# Designing a nanobody against a PadR transcription regulator

Target, a PadR N-terminal domain-containing protein from Alphaproteobacteria: MKRNRPLSSQAQDLLAILASAPNDWCYGYELMKATGIKSGTLYPVLMRLDERGLLESKWTPPDVEGKPPRHAYRLTDAGLKAAREVKASSPTLTSFKEQTA

Starting nanobody: QVQLQESGGGLVQAGGSLRLSCAASEHISRITAVGWFRQAPGKEREFVAAISYFFDTTYYADSVKGRFTISRDNAKRTQYLQMSSLKPEDTAVYYCAAQEKYSDTVGEEDMDYWGQGTQVTVSS

Here is the predicted structure of the unmutated complex.
Amino acid sequence: MKRNRPLSSQAQDLLAILASAPNDWCYGYELMKATGIKSGTLYPVLMRLDERGLLESKWTPPDVEGKPPRHAYRLTDAGLKAAREVKASSPTLTSFKEQTA
Amino acid sequence: QVQLQESGGGLVQAGGSLRLSCAASEHISRITAVGWFRQAPGKEREFVAAISYFFDTTYYADSVKGRFTISRDNAKRTQYLQMSSLKPEDTAVYYCAAQEKYSDTVGEEDMDYWGQGTQVTVSS
């Protein structure tokens, strides 16, 4: 229970990026490019999201026979819920509705 | 510096089985993944199988899927490749490799430590 500390700003950034395309599997290098987070920080954060059940990963097959696979990442249903909760706690959410009203 | 040593290779008839071992010479607390590669005569080294300790997942090349199984013995700091239903096309030098700095891929360039290789020969 108290083991689940508040998510870091890097974790929140990753949740937001992953939630923007929730059905797509993303590679770590794409996440680094989108967030500016370096690999030494990115992968430990992804691992912690996975440990919390917010992230799932899979190996994607290589395009070329004999080449290695690559890990890809996606939010679980719980991860999507967490992403909405992060977004809902931000003041920018209330100002964002100008495109509808 | 970590060094890896493969063992368990040898000559076996088609349909047979072998278990390869990969033992680390030093600490393994920082290892994030282990991979197996093989190189047949006149061919480039190719990916066989990997296990990610970071996400606790395994992957097998299509050519070995269902026949090869990666496992580990944490107490012995040893990783195994169980090979069954062996075919002449599996004949190669088999290498284990370990990744310390995590990457999404487990290619040759992503491995920090390599074993010397062990010969597996499958006769028809």

The target site combines a helical face (Tyr43, Leu46, Met47), strands bearing Trp59, Arg70, His71 and Tyr73, and a loop containing Pro61, Pro62 and Pro69. The nanobody meets it mainly through CDR2 and CDR3. Numbering is sequential along each chain, not by an antibody scheme.

All structures and outcomes here are computed predictions, not measurements. Each mutant is made from and compared with the template, the best design so far, which is initially the starting nanobody. Replacements are always in the binder.

## CDR2 and the proline loop

With phenylalanine in place of Tyr59 and histidine in place of Tyr102, the first mutant ranks about the same, and the template stays. Phe59 still lies against target Trp59 and Pro69 and also reaches Pro61 and Pro62. His102 retains contact with target Tyr43 but lacks tyrosine's hydrogen bond to target His71. Gain and loss may cancel.

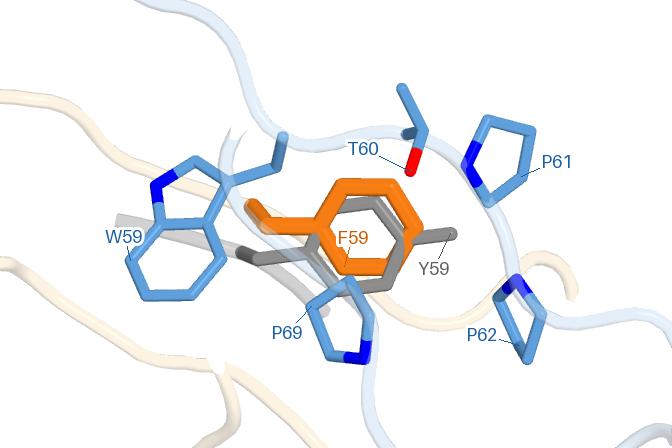
Phenylalanine (new, orange) in place of Tyr59 (old, gray), with target Trp59, Pro61, Pro62 and Pro69 in blue. These views use one predicted model apiece and draw its polar contacts as dashes; the discussion ignores those that don't recur across predictions.

Glutamate in place of Tyr59, with isoleucine in place of Val106, ranks worse. Both positions still touch target Trp59 and Pro69, so the contacts offer no explanation. A carboxylate may be a poor partner for these nonpolar rings.

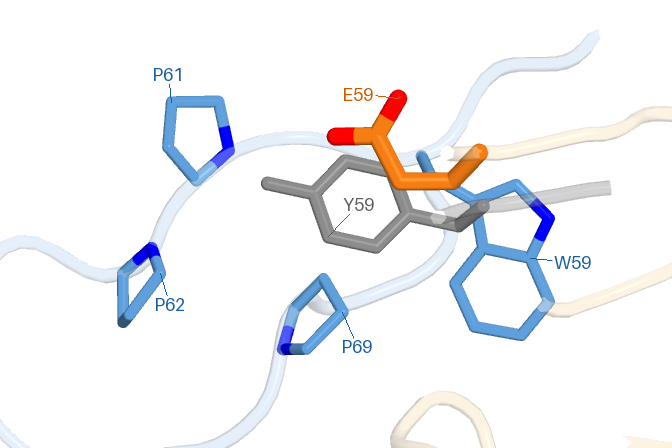
Glutamate in place of Tyr59, with target Trp59, Pro61, Pro62 and Pro69.

A mutant with glycine in place of Thr57 and histidine in place of Tyr59 is inferior by the score. His59 keeps tyrosine's partners, but glycine cannot supply threonine's hydrogen bonds to target Trp59 and His71, a plausible cost. Binder Phe54 also leaves target Tyr43, although binder Asp104 gains a hydrogen bond to the target's Tyr29 backbone.

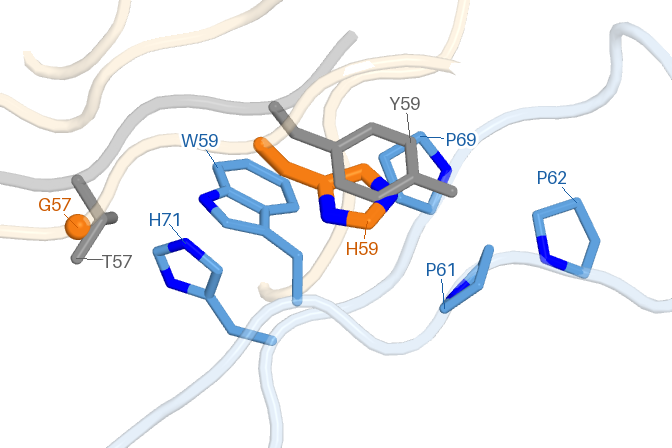
Histidine in place of Tyr59 and glycine in place of Thr57, with target Trp59, Pro69 and His71.

## CDR3 and the target's aromatic residues

Threonine in place of Tyr59 and leucine in place of Asp104 give a mutant that ranks far worse, with no reliable predicted pose. In the template, Asp104 hydrogen-bonds to the target's Gly28 backbone and to its Tyr43 and Tyr73. A leucine side chain can form none of these bonds, while threonine offers less packing surface than tyrosine.

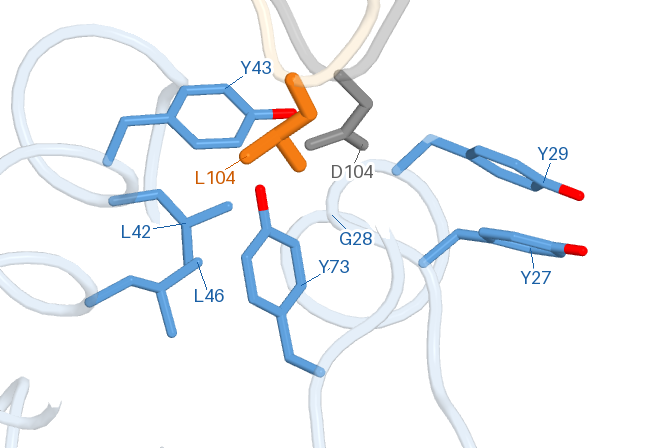
Leucine in place of Asp104, laid onto the template's pose, with target Gly28, Tyr43 and Tyr73.

Leucine in place of Phe55, together with serine in place of Asp104, is far inferior by the score and again yields no dependable pose. Phe55 normally nestles among target Leu46, Met47, Asp50, His71 and Tyr73. Leucine may underfill this space, and serine may be too short to reproduce aspartate's bonds.

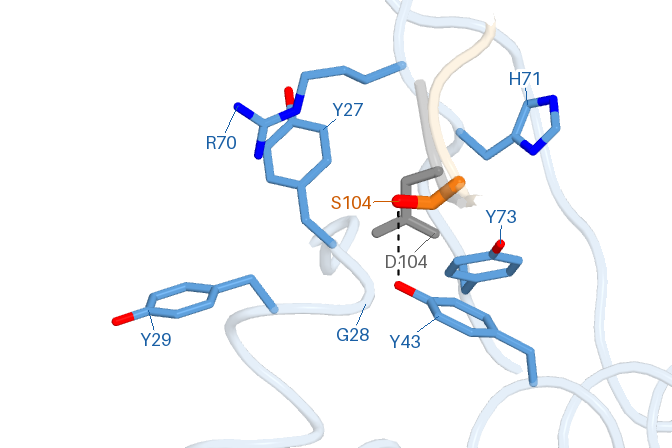
Serine in place of Asp104, with target Gly28, Tyr29, Tyr43 and Tyr73.

## The target's strands

With leucine in place of Ser52 and isoleucine in place of Thr105, the mutant ranks better and becomes the template. Serine touches only target Trp59, whereas leucine also reaches target His71. Ile105 rests on target Arg70, as threonine did. Binder Thr57 trades its hydrogen bond to His71 for packing, binder Thr58 gains a backbone hydrogen bond to Trp59, and framework Phe47 meets target Lys67. Extra nonpolar surface probably helps, though neither replacement is tested alone.

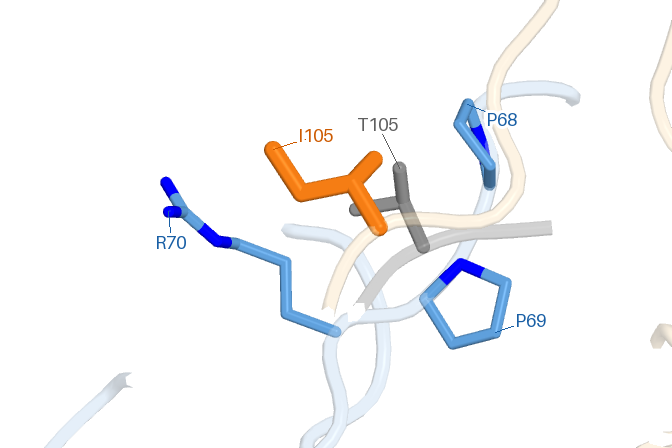
Isoleucine in place of Thr105, with target Pro68, Pro69 and Arg70.

Phenylalanine in place of Leu52, with glutamate in place of Thr57, ranks far worse. Phe52 has the same partners as leucine. Glu57 hydrogen-bonds to target Ser57 and His71 but gives up both packing and hydrogen bonding with target Trp59, and binder Tyr59 slips off target Pro61. Two larger side chains may crowd this surface.

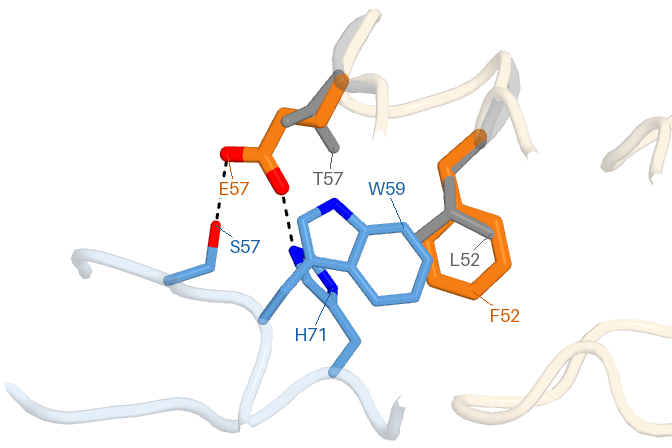
Glutamate in place of Thr57 and phenylalanine in place of Leu52, with target Ser57, Trp59 and His71.

The mutant carrying tyrosine in place of Phe55 and lysine in place of Thr57 is far inferior by the score. Tyr55 loses target Leu46 and Met47, and neighboring Phe54 loses target Tyr43 and Pro44. Lys57 hydrogen-bonds to target Ser57 but no longer lies against target Trp59 and His71. The new polar contacts apparently cannot repay the lost packing.

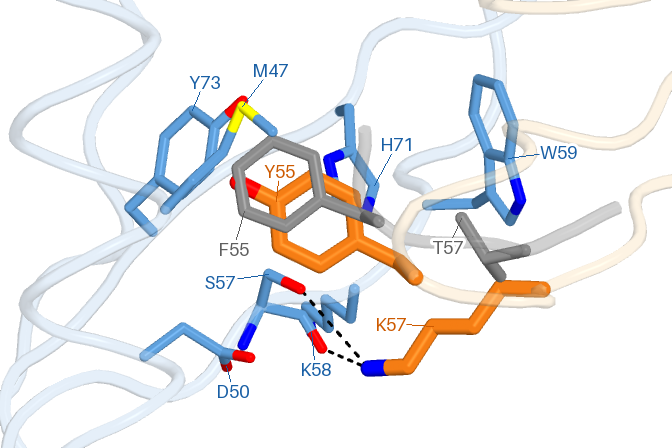
Tyrosine in place of Phe55 and lysine in place of Thr57, with target Met47, Ser57, Trp59 and His71.

Arginine in place of Leu52 and methionine in place of Tyr59 rank worse together. Arg52 adds target Tyr43 to leucine's partners but brings a charge among aromatic rings. Met59 misses target Pro62, which Tyr59 reaches in this template. The binder's framework also loses contacts with target Gly66 and Lys67, suggesting a shifted fit.

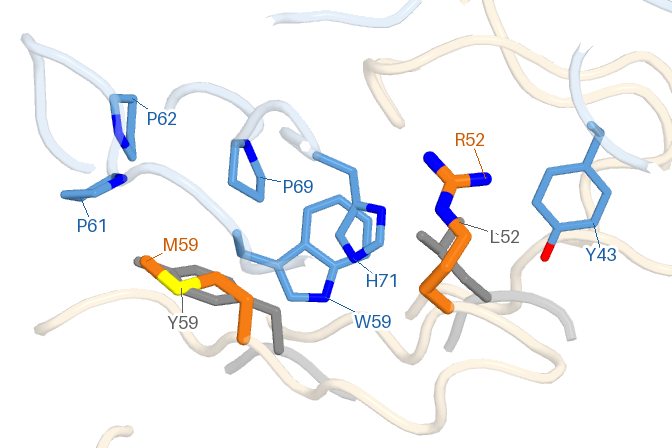
Methionine in place of Tyr59 and arginine in place of Leu52, with target Tyr43, Trp59, Pro62 and His71.

## The helical face and its neighbors

A mutant with leucine in place of Phe54 and valine in place of Thr58 is superior by the score and becomes the template. Leu54 keeps target Tyr43 and Met47 but drops Pro44. Val58 preserves the hydrogen bond to target Trp59, which needs only the binder's backbone. These contacts do not explain the gain, and either replacement could be responsible.

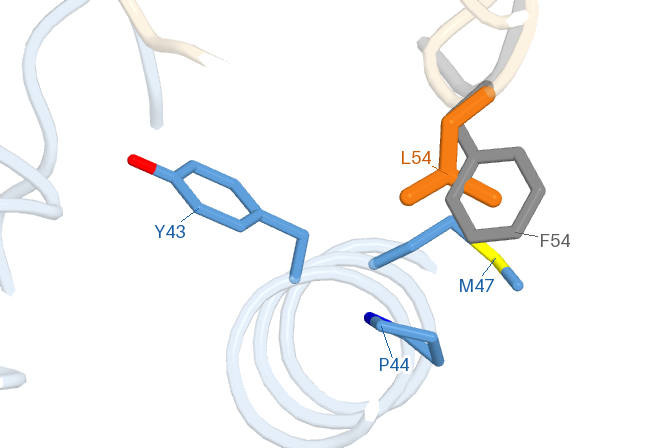
Leucine in place of Phe54, with target Tyr43, Pro44 and Met47.

Lysine in place of both Leu52 and Tyr59 ranks far worse, and no trustworthy pose emerges. The original residues both cover target Trp59, so the mutant would probably have to bury two positive charges near that ring.

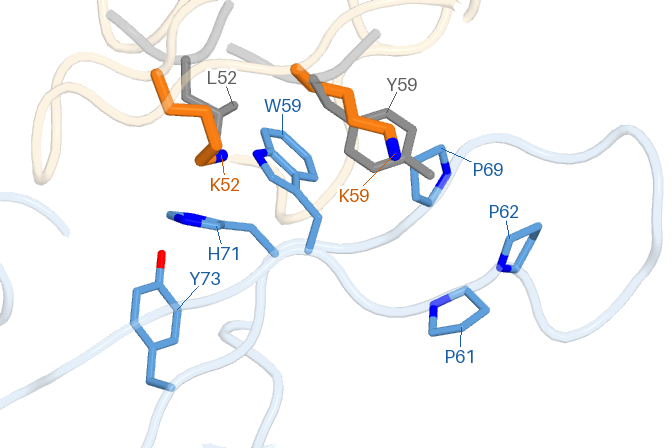
Lysine in place of Tyr59 and Leu52, with target Trp59, Pro61, Pro69 and His71.

With asparagine in place of both Tyr102 and Ser103, the mutant is inferior by the score. In this template Tyr102 spans target Ser39, Tyr43 and Pro44, while the smaller Asn102 reaches only Tyr43. Position 103 merely grazes Tyr43 either way, making 102 the likelier cause.

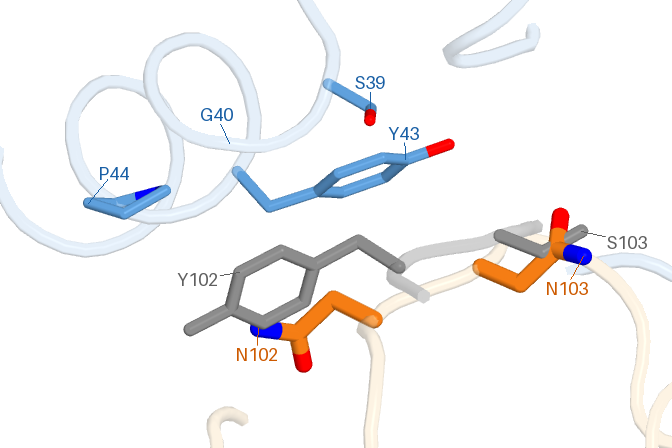
Asparagine in place of Tyr102 and Ser103, with target Ser39, Tyr43 and Pro44.

Asparagine in place of Phe55, with valine in place of Tyr102, ranks far worse and leaves the pose uncertain. Two rings that cover the target's helical face are removed at once. A polar amide is probably a poor match for target Leu46 and Met47.

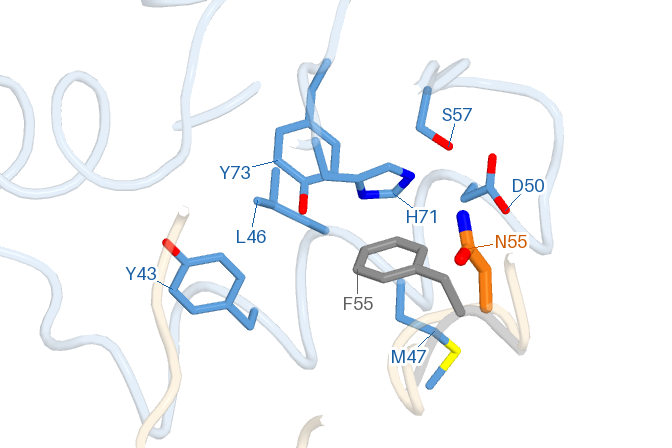
Asparagine in place of Phe55, laid onto the template's pose, with target Leu46, Met47, His71 and Tyr73.

Phenylalanine in place of Tyr102 and glutamate in place of Asp104 make a mutant far inferior by the score. Phe102 loses target Ser39 and Pro44. Glu104 gains a salt bridge to target Arg70, but loses aspartate's packing on target Tyr43 and its hydrogen bond to the target's Tyr29 backbone. Even chemically conservative replacements can apparently upset a close fit.

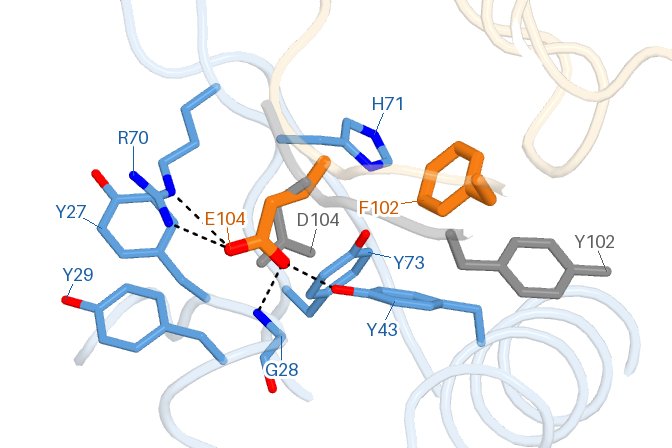
Glutamate in place of Asp104 and phenylalanine in place of Tyr102, with target Tyr29, Tyr43 and Arg70.

Phenylalanine in place of Leu54, with tyrosine in place of Phe55, ranks far worse. Phe54 leaves target Tyr43 for Asp50 and Glu51, while keeping Met47. As before, Tyr55 loses target Leu46 and Met47. The repetition suggests that its hydroxyl keeps the ring from settling into this nonpolar patch.

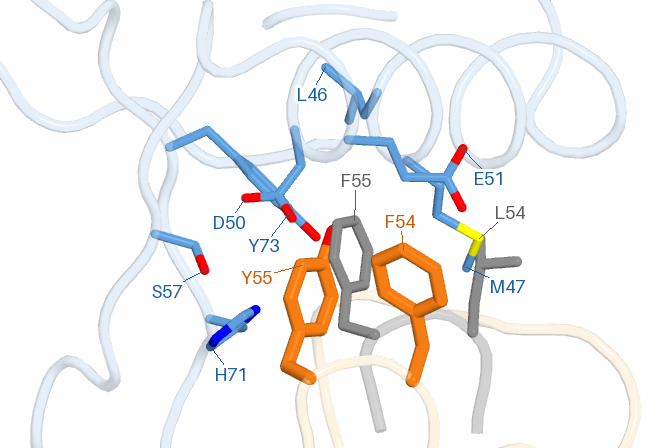
Tyrosine in place of Phe55 and phenylalanine in place of Leu54, with target Leu46, Met47, Asp50 and Glu51.

## The rings around target Trp59

With isoleucine in place of Tyr59 and histidine in place of Lys101, the mutant is far inferior by the score. Ile59 keeps target Trp59 and Pro69 but misses Pro61 and Pro62. Binder Val106 also loses target Pro69, and binder Phe47 loses target Lys67. Position 101 has no lasting target contact in either form, so the missing ring is the likelier cause, though an indirect effect on CDR3 remains possible.

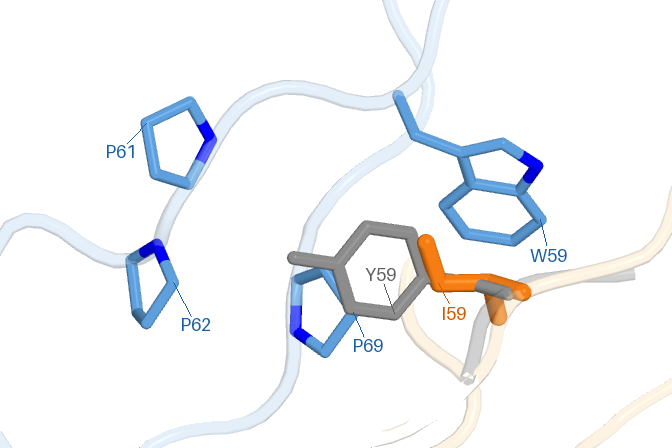
Isoleucine in place of Tyr59, with target Trp59, Pro61, Pro62 and Pro69.

Arginine in place of Tyr59 and lysine in place of Tyr102 rank far worse, with no credible pose. Flexible, charged chains probably substitute poorly for rings that lie against the target's prolines and aromatic residues.

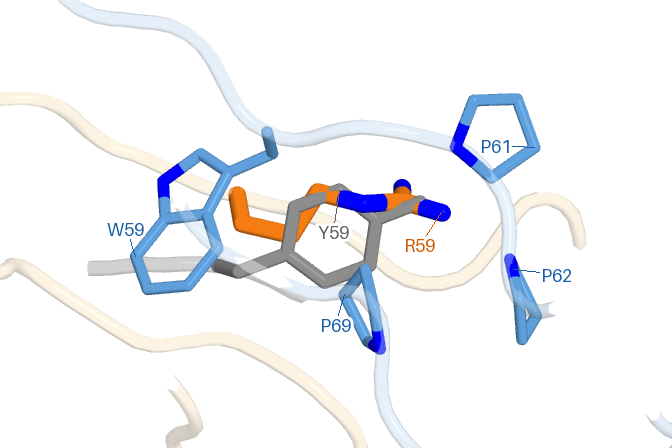
Arginine in place of Tyr59, with target Trp59, Pro61, Pro62 and Pro69.

## What the target wants

The best design carries leucine in place of Ser52 and Phe54, valine in place of Thr58 and isoleucine in place of Thr105. It ranks far better than the start, with moderate confidence in its predicted interface.

Its sequence: QVQLQESGGGLVQAGGSLRLSCAASEHISRITAVGWFRQAPGKEREFVAAILYLFDTVYYADSVKGRFTISRDNAKRTQYLQMSSLKPEDTAVYYCAAQEKYSDIVGEEDMDYWGQGTQVTVSS

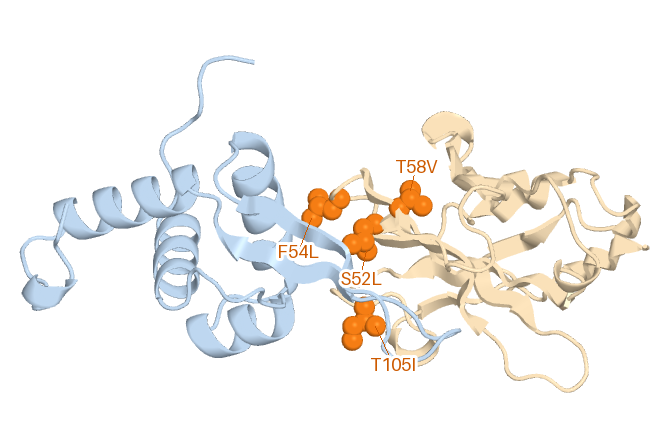
The final complex, with the target pale blue, the binder pale orange and the side chains that differ from the start as orange spheres.

Since every mutant has two replacements, preferences at single positions are inferences. The predictions favor a largely nonpolar CDR2. Phe55 fits against target Leu46, Met47, His71 and Tyr73, with Leu54 beside it on the helix, while Leu52 and a compact Thr57 cover target Trp59 and His71. Binder position 59 appears to need tyrosine or phenylalanine against the proline loop, which framework Phe47 also touches.

In CDR3, the predictions favor Tyr102 over target Tyr43 and Pro44, and the short carboxylate of Asp104 at the target's Gly28 and Tyr29 backbone. Nonpolar Ile105 and Val106 suit target Arg70 and Pro69, respectively.

They argue against charges at binder positions 52, 57 and 59, against a hydroxyl or a smaller side chain at 55, and against lengthening or neutralizing Asp104. In these models, a new hydrogen bond or salt bridge does not make up for disturbed packing.